Q: The target is large ribosomal subunit protein uL23 from Nitrososphaeria, possibly a single domain of it: MSKEIDDNIHSIILRPYITEKTFNLIEKENKLTFIVADSASKKDVSEAIKTMYEGNVKEVNIFRTIQGKKAIIRFVKDDEARQLATRLGLV

The starting antibody Fv, numbered sequentially along each chain, is: VH: QVQLVQSGAEVKKPGSSVKVSCKASGGDFDDSIIIWVRQAPGQGLEWMGRIPAKYGEQNYAQKFQGRVTITADKSTTTAYMELSSLRSEDTAVYYCARSDLNYIGGGLQDWGQGTLVTVSS VL: DIQMTQSPSTLSASVGDRVTITCRASQSIFFLLAWYQQKPGKAPKLLIYKASSLQSGVPSRFSGSGSGTEFTLTISSLQPDDFATYYCQQNLQVPFTFGQGTKLEIK

Predicted starting complex, target first:
Amino acid sequence: MSKEIDDNIHSIILRPYITEKTFNLIEKENKLTFIVADSASKKDVSEAIKTMYEGNVKEVNIFRTIQGKKAIIRFVKDDEARQLATRLGLV
Amino acid sequence: QVQLVQSGAEVKKPGSSVKVSCKASGGDFDDSIIIWVRQAPGQGLEWMGRIPAKYGEQNYAQKFQGRVTITADKSTTTAYMELSSLRSEDTAVYYCARSDLNYIGGGLQDWGQGTLVTVSS
Amino acid sequence: DIQMTQSPSTLSASVGDRVTITCRASQSIFFLLAWYQQKPGKAPKLLIYKASSLQSGVPSRFSGSGSGTEFTLTISSLQPDDFATYYCQQNLQVPFTFGQGTKLEIK
Repeated sequence: MSKEIDDNIHSIILRPYITEKTFNLIEKENKLTFIVADSASKKDVSEAIKTMYEGNVKEVNIFRTIQGKKAIIRFVKDDEARQLATRLGLV
Repeated sequence: QVQLVQSGAEVKKPGSSVKVSCKASGGDFDDSIIIWVRQAPGQGLEWMGRIPAKYGEQNYAQKFQGRVTITADKSTTTAYMELSSLRSEDTAVYYCARSDLNYIGGGLQDWGQGTLVTVSS
Repeated sequence: DIQMTQSPSTLSASVGDRVTITCRASQSIFFLLAWYQQKPGKAPKLLIYKASSLQSGVPSRFSGSGSGTEFTLTISSLQPDDFATYYCQQNLQVPFTFGQGTKLEIK
């Protein structure tokens, strides 16, 4: 049961995506960006973030790039994106 | 301004463990990320690991994975770093440092005075 | 791990000189770079964060610049108090690695 949930998390959220632009989203817009599975929907991403990190997801925007599918997640609480980034070993 | 005060110098034998404390005062401990950095004699700075006091989820440099344990006690506003299976090359000054969880990218603003750990037979 | 390489390893200079120390990252760290000063027997002191932001209490003769993989710390007019070892550190991701250091010596 818990191992199957962990495998599902790994299959949706692949890795954090930090650049100069996405760093500014963390600070200014309370948003954290991830590379996600090509098959992931907004719903899949939202549920994965809630399950994996207990995050309070307000909005998910997904877009495709040459590098793969990216998801920008906006959180409910103002400081939540930067706190999650810290927990993930970023910035 | 946050002050960090570390426990005193220690002399240890190879194979033993050392636990260094880092007491924080001033400011809100829940806003602290406590970082451990060491410096061998005549050498540069080496990042070991960190703990966000609020969440308690550590990050370690791979080199120390399995030998280092970093903890934080909110009730005493004290962080600890324990290094096991000590070797002579672990002889170093161990620093704790602090950054603010709320101001990402701000560097290590506050530093403890350092703790010399000497590992010798 | 992101490797940080400083140059030069040792720099000799005189009071009043303009001094530049370079830091190179093995991959882009954008602007997420800090500079520290350390004197013998003392803990490091933060000088610059986010590549160019001066920490409170640091003299304005210190400045930082750069982005991506190349960064510089400049001391515009060297003072006797500035003879020390300087370290850069990337702040992008764990482990937040330091450069090997640059020792600034009196000529």

A: Every structure and outcome here is a computed prediction, with no affinity measurement behind it.

Q: The first round puts leucine in place of VH Ile104, in CDR-H3. How does it fare?

A: It ranks about level with the starting design, which is kept. Isoleucine nestles against the target's Phe23, Ile26, Glu27, Arg82 and Val91. Leucine packs against only Phe23 and Val91, but its backbone hydrogen-bonds to Glu27. Elsewhere, VH Asn59 bonds to the backbone of the target's Arg87, and VH Leu101 picks up Arg82. These gains may offset the lost packing.

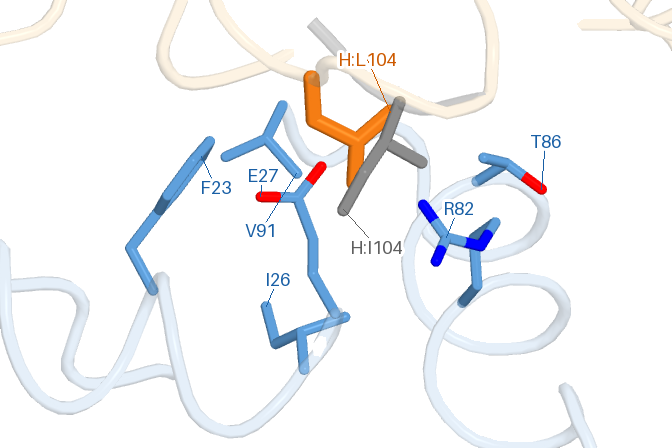
Leucine (orange) in place of VH Ile104 (gray), with target residues in blue, including Phe23, Ile26, Glu27, Arg82 and Val91. In every panel, a dashed line is a polar contact in that particular model; the text counts only contacts that most of the models share.

Q: What about glutamate in place of VL Lys50, in CDR-L2?

A: That ranks lower. Lysine lies against the target's Phe23 and forms a salt bridge with its Glu27. Glutamate loses the bridge and only grazes Phe23. Setting one negative charge near another probably adds to the cost.

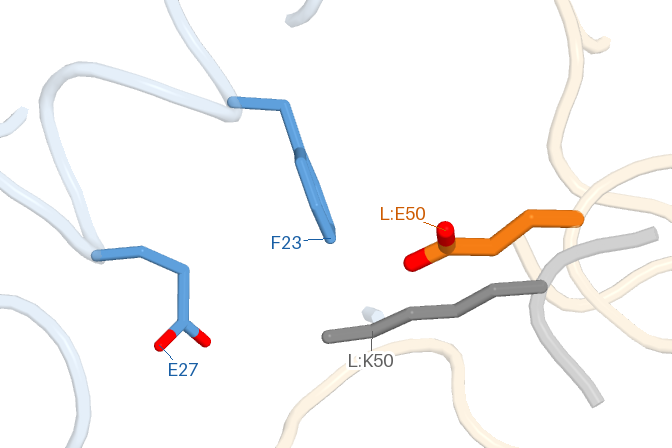
Glutamate in place of VL Lys50, with the target's Phe23 and Glu27.

Q: And isoleucine in place of VL Phe96, in CDR-L3?

A: The design drops in rank. The phenylalanine ring rests on the target's Val91, while the smaller isoleucine makes no lasting contact. VL Lys50 also loses the target's Phe23, and VL Leu92 its Ile18, although VH Lys54 gains a hydrogen bond to Gln83. The ring's reach seems to help seat the whole VL side.

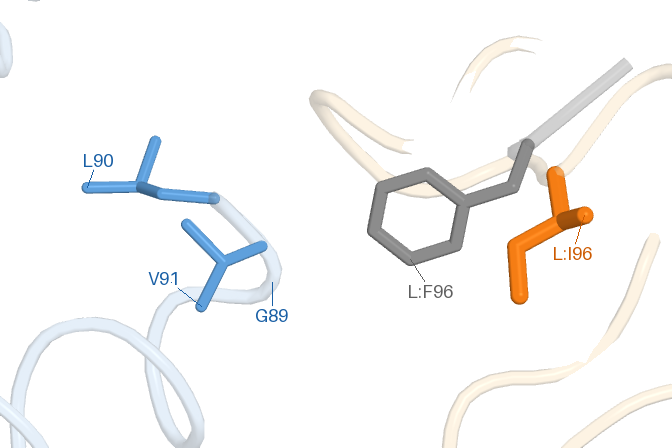
Isoleucine in place of VL Phe96, with the target's Gly89, Leu90 and Val91.

Q: How does tyrosine do in place of VH Ile104?

A: It ranks below the best design so far. Tyrosine retains packing on the target's Phe23, Ile26, Arg82 and Val91 and adds a hydrogen bond to the Arg82 backbone, but gives up Glu27. Leucine shed more packing without falling, so lost contact alone is a poor explanation. This spot may suit a compact aliphatic group better than a large ring with a polar tip.

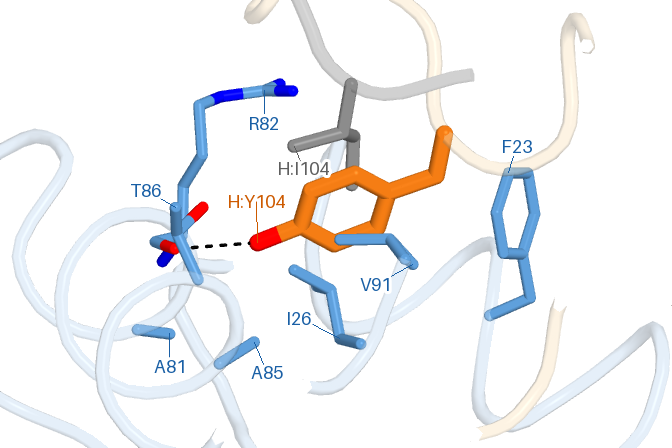
Tyrosine in place of VH Ile104, with target residues including Phe23, Ile26, Arg82 and Val91.

Q: What happens with valine in place of VL Asn91, in CDR-L3?

A: The ranking hardly moves, and asparagine stays. Both side chains only brush the target's Val91, so trading a polar group for a nonpolar one apparently matters little here.

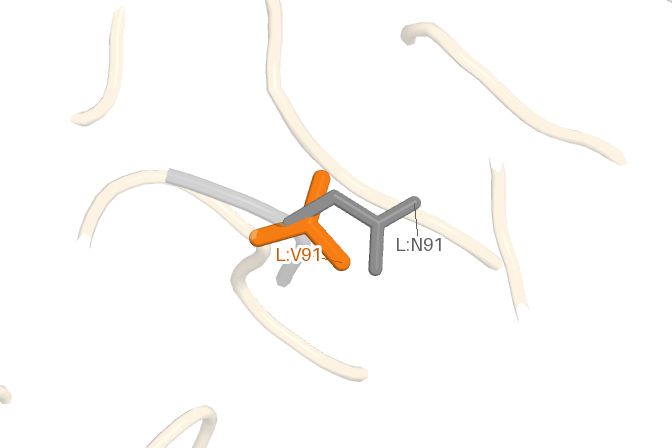
Valine in place of VL Asn91, with no target residue near enough to be drawn.

Q: Next is leucine in place of VH Gly105, in CDR-H3. What does that do?

A: It ranks far lower. Glycine has no stable contact with the target, whereas leucine reaches Phe23 and Val91. But VL Leu32 and VL Lys50 both lose their hold on Phe23, and VH Ile104 loses the target's Ile26. The added bulk may disturb the loop and its neighbours, so that new contacts come at the expense of established ones.

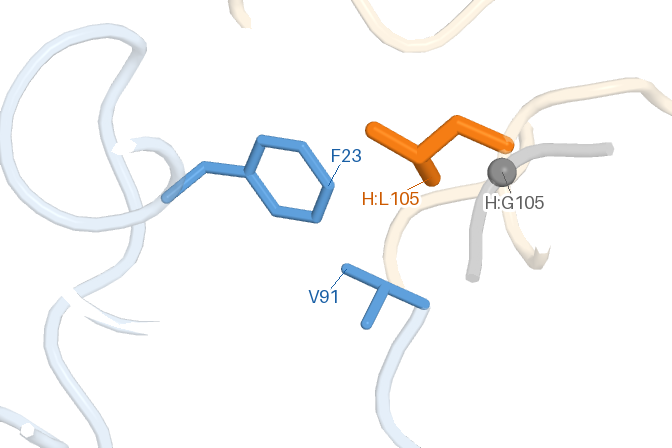
Leucine in place of VH Gly105, with the target's Phe23 and Val91.

Q: And leucine in place of VH Arg50, in CDR-H2?

A: The rank falls sharply. Arginine hydrogen-bonds to the backbone of the target's Thr86 and lies against Gly89. Leucine does neither and merely skims Val91, though VL Phe96 now touches Gly89. Thr86 sits near the end of a helix, where backbone carbonyls often lack partners, so a long, positively charged donor is probably well suited.

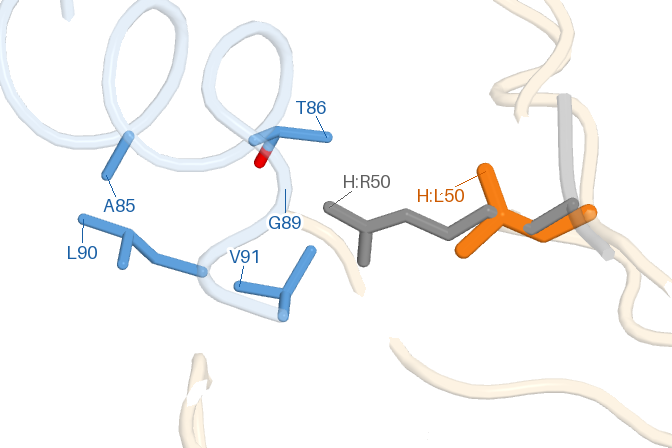
Leucine in place of VH Arg50, with target residues including Thr86, Gly89 and Val91.

Q: What comes of lysine in place of VL Leu92, in CDR-L3?

A: This ranks far below the best design so far. Leucine packs against the target's Ile18, and its backbone hydrogen-bonds to that of Val91. Lysine loses the bond and is only faintly in touch with Ile18, Leu90 and Val91. VL Phe30 gains the target's Phe23, but VL Lys50 loses it, VL Phe31 loses Glu20 and VH Ile104 loses Ile26. A charge at this nonpolar spot seems to unsettle the wider interface.

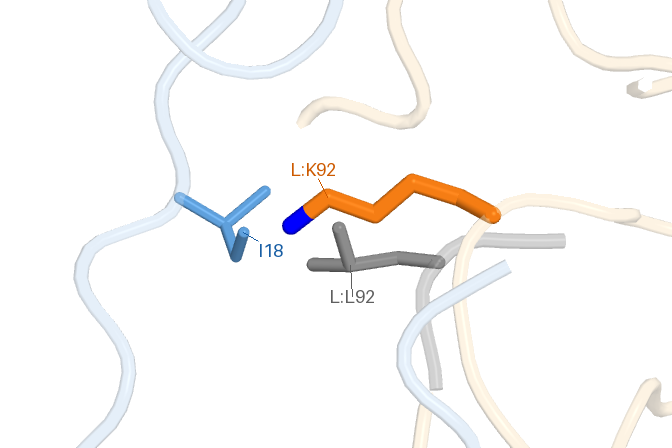
Lysine in place of VL Leu92, with the target's Ile18.

Q: How about isoleucine in place of VH Gly105?

A: It ranks lower, though by less than leucine did. Like glycine, isoleucine has no consistent contact with the target, and VH Leu101 even gains a backbone hydrogen bond to its Arg82, so the contacts do not explain the drop. Taken together, the two mutations suggest that the loop needs glycine's small size or backbone freedom.

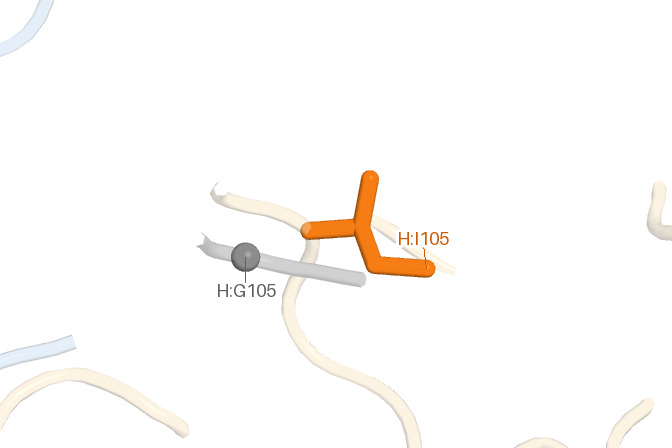
Isoleucine in place of VH Gly105, with no target residue within drawing range.

Q: Where does valine in place of VH Lys54, in CDR-H2, land?

A: Lower in the ranking. Lysine just reaches the target's Gln83, and valine falls short of it. So slight a contact hardly accounts for the result; a flexible, charged side chain may simply suit this edge better.

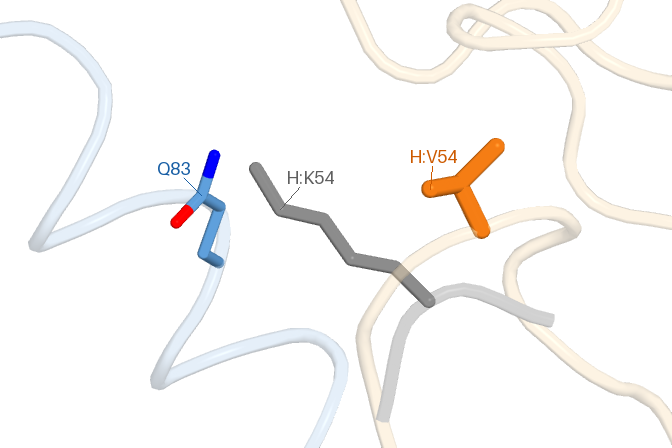
Valine in place of VH Lys54, with the target's Gln83.

Q: And threonine in place of VL Val94, in CDR-L3?

A: The two rank about equally, so valine remains. Each packs on the target's Gly89 and makes a backbone-to-backbone hydrogen bond with it. Threonine has nearly valine's shape, which is presumably enough to preserve both.

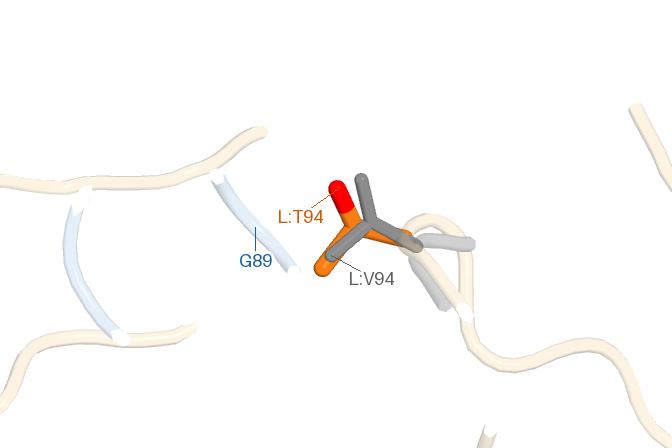
Threonine in place of VL Val94, with the target's Gly89.

Q: What does glutamine do in place of VH Asn102, in CDR-H3?

A: It leaves the rank essentially unchanged and is not carried forward. Both residues hydrogen-bond to the target's Arg82 through their own backbone, so a longer side chain probably has little to alter.

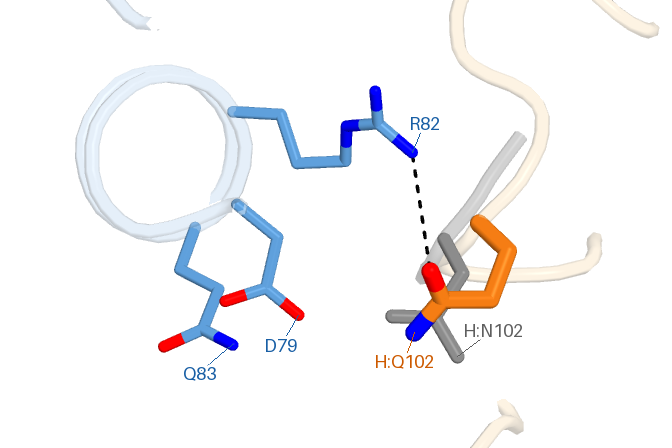
Glutamine in place of VH Asn102, with the target's Asp79, Arg82 and Gln83.

Q: What about phenylalanine in place of VH Tyr55, in CDR-H2?

A: It ranks higher and becomes the best design so far. Tyrosine packs against the target's Gln83 and Arg87 and hydrogen-bonds to Gln83. Phenylalanine keeps the packing without the bond. The contacts do not show why that helps, but the hydroxyl's bond may not repay the cost of shedding water.

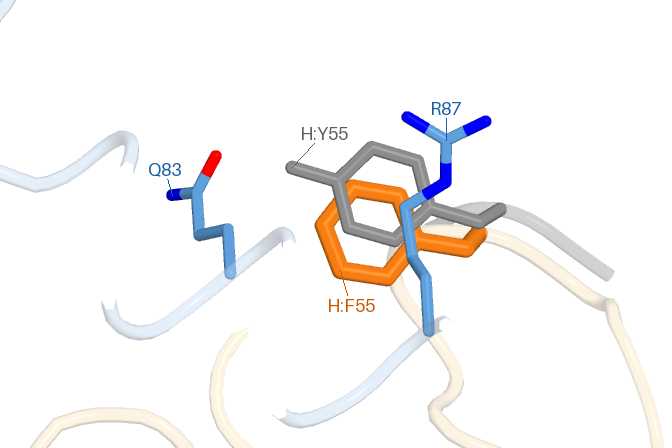
Phenylalanine in place of VH Tyr55, with the target's Gln83 and Arg87.

Q: On that design, how does isoleucine fare in place of VL Phe30, in CDR-L1?

A: The rank rises, and the mutation joins VH Phe55 in the best design so far. Phenylalanine lies on the target's Ile18 and Thr19, while isoleucine shifts to Thr19 and Glu20. The smaller, branched side chain may fit more easily where this target loop meets the helix.

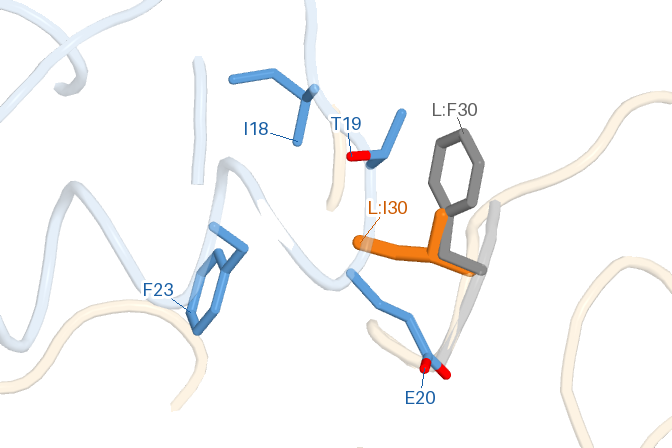
Isoleucine in place of VL Phe30, with the target's Ile18, Thr19, Glu20 and Phe23.

Q: And serine in place of VH Asn102?

A: There is no real change in rank, so asparagine is retained. In the current design it only grazes the target's Arg82, and serine does likewise. As with glutamine, the choice of polar side chain seems to count for little.

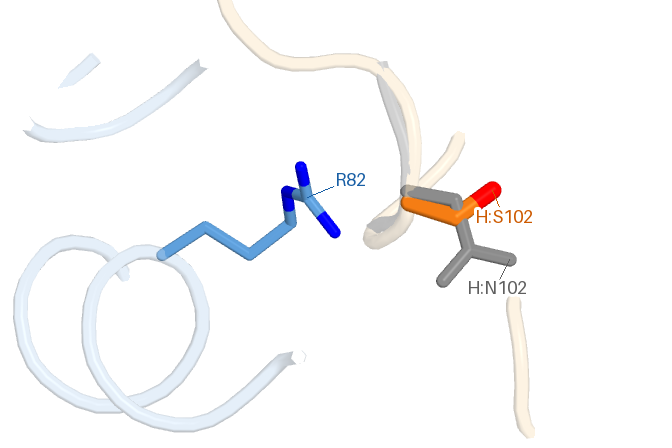
Serine in place of VH Asn102, with the target's Arg82.

Q: What happens with asparagine in place of VH Phe55?

A: It ranks about the same, and phenylalanine stays. The ring's packing on the target's Gln83 and Arg87 disappears, and asparagine forms no lasting contact. However, VH Arg50 now packs on the target's Thr86 and adds hydrogen bonds to the backbones of Leu90 and Val91. That may compensate, and it suggests that a ring is not essential at this position.

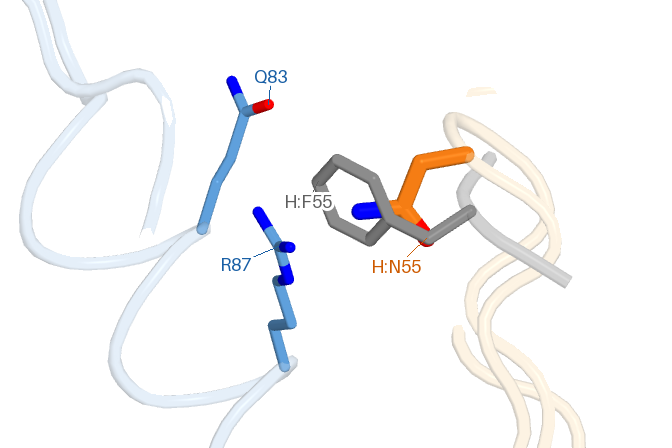
Asparagine in place of VH Phe55, with the target's Gln83 and Arg87.

Q: And isoleucine in place of VH Leu101, in CDR-H3?

A: It comes out roughly level, so leucine is kept. Both sit against the target's Gln83 and Thr86, a helix surface that appears to accept either branching pattern.

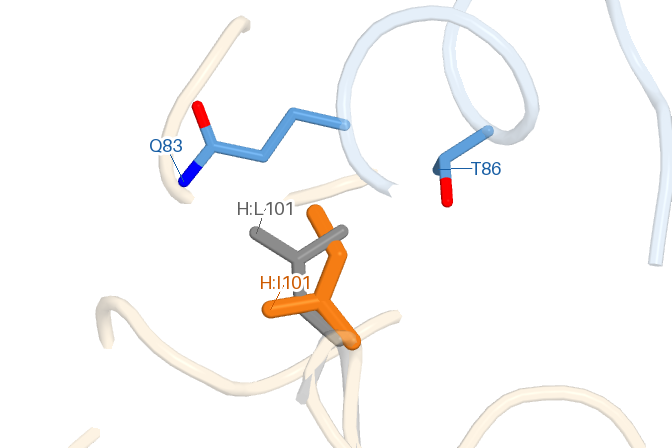
Isoleucine in place of VH Leu101, with the target's Gln83 and Thr86.

Q: Which design is best overall?

A: The one with phenylalanine in place of VH Tyr55 and isoleucine in place of VL Phe30. It ranks far higher than the start, and its interface is predicted with confidence. Its sequence is: VH: QVQLVQSGAEVKKPGSSVKVSCKASGGDFDDSIIIWVRQAPGQGLEWMGRIPAKFGEQNYAQKFQGRVTITADKSTTTAYMELSSLRSEDTAVYYCARSDLNYIGGGLQDWGQGTLVTVSS VL: DIQMTQSPSTLSASVGDRVTITCRASQSIIFLLAWYQQKPGKAPKLLIYKASSLQSGVPSRFSGSGSGTEFTLTISSLQPDDFATYYCQQNLQVPFTFGQGTKLEIK

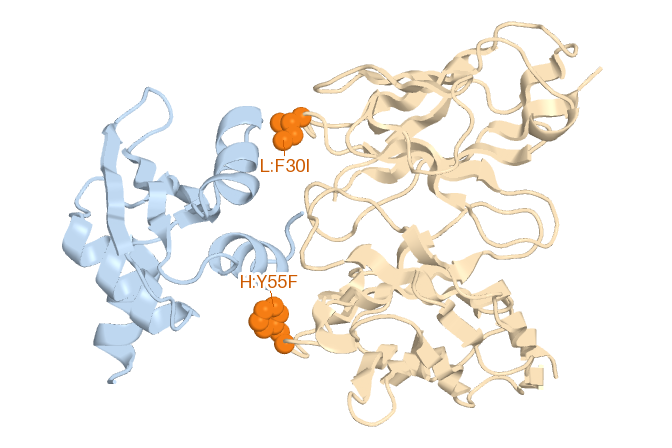
The whole final complex, with the target in pale blue, the binder in pale orange and the changed side chains as orange spheres.

Q: What does this target want from a binder?

A: The predictions favor a nonpolar centre around the target's Phe23, Ile26 and Val91. VH Ile104 spans it, with leucine an acceptable alternative, while VL Phe31 and Leu32 flank Phe23, VL Phe96 reaches Val91 and VL Leu92 covers Ile18. Along the target's Gln83 to Arg87, packing comes from VH Pro52, Lys54, Phe55 and Leu101.

They also favor well-placed polar partners: VH Arg50 for the backbone of the target's Thr86, VL Lys50 for its Glu27, and the backbones of VL Leu92 and Val94 for its Val91 and Gly89. VH Glu57 forms a salt bridge with the target's Arg87, though no mutation tests it.

The modelled gains come from modest trimming, with isoleucine at VL 30 and phenylalanine at VH 55, where asparagine does about as well. VL 91 and 94 and VH 101 and 102 tolerate the mutations tried. The predictions argue against bulk at VH Gly105, tyrosine at VH 104, a negative charge at VL 50, lysine at VL 92, and shorter aliphatic side chains in place of VH Arg50, VH Lys54 or VL Phe96.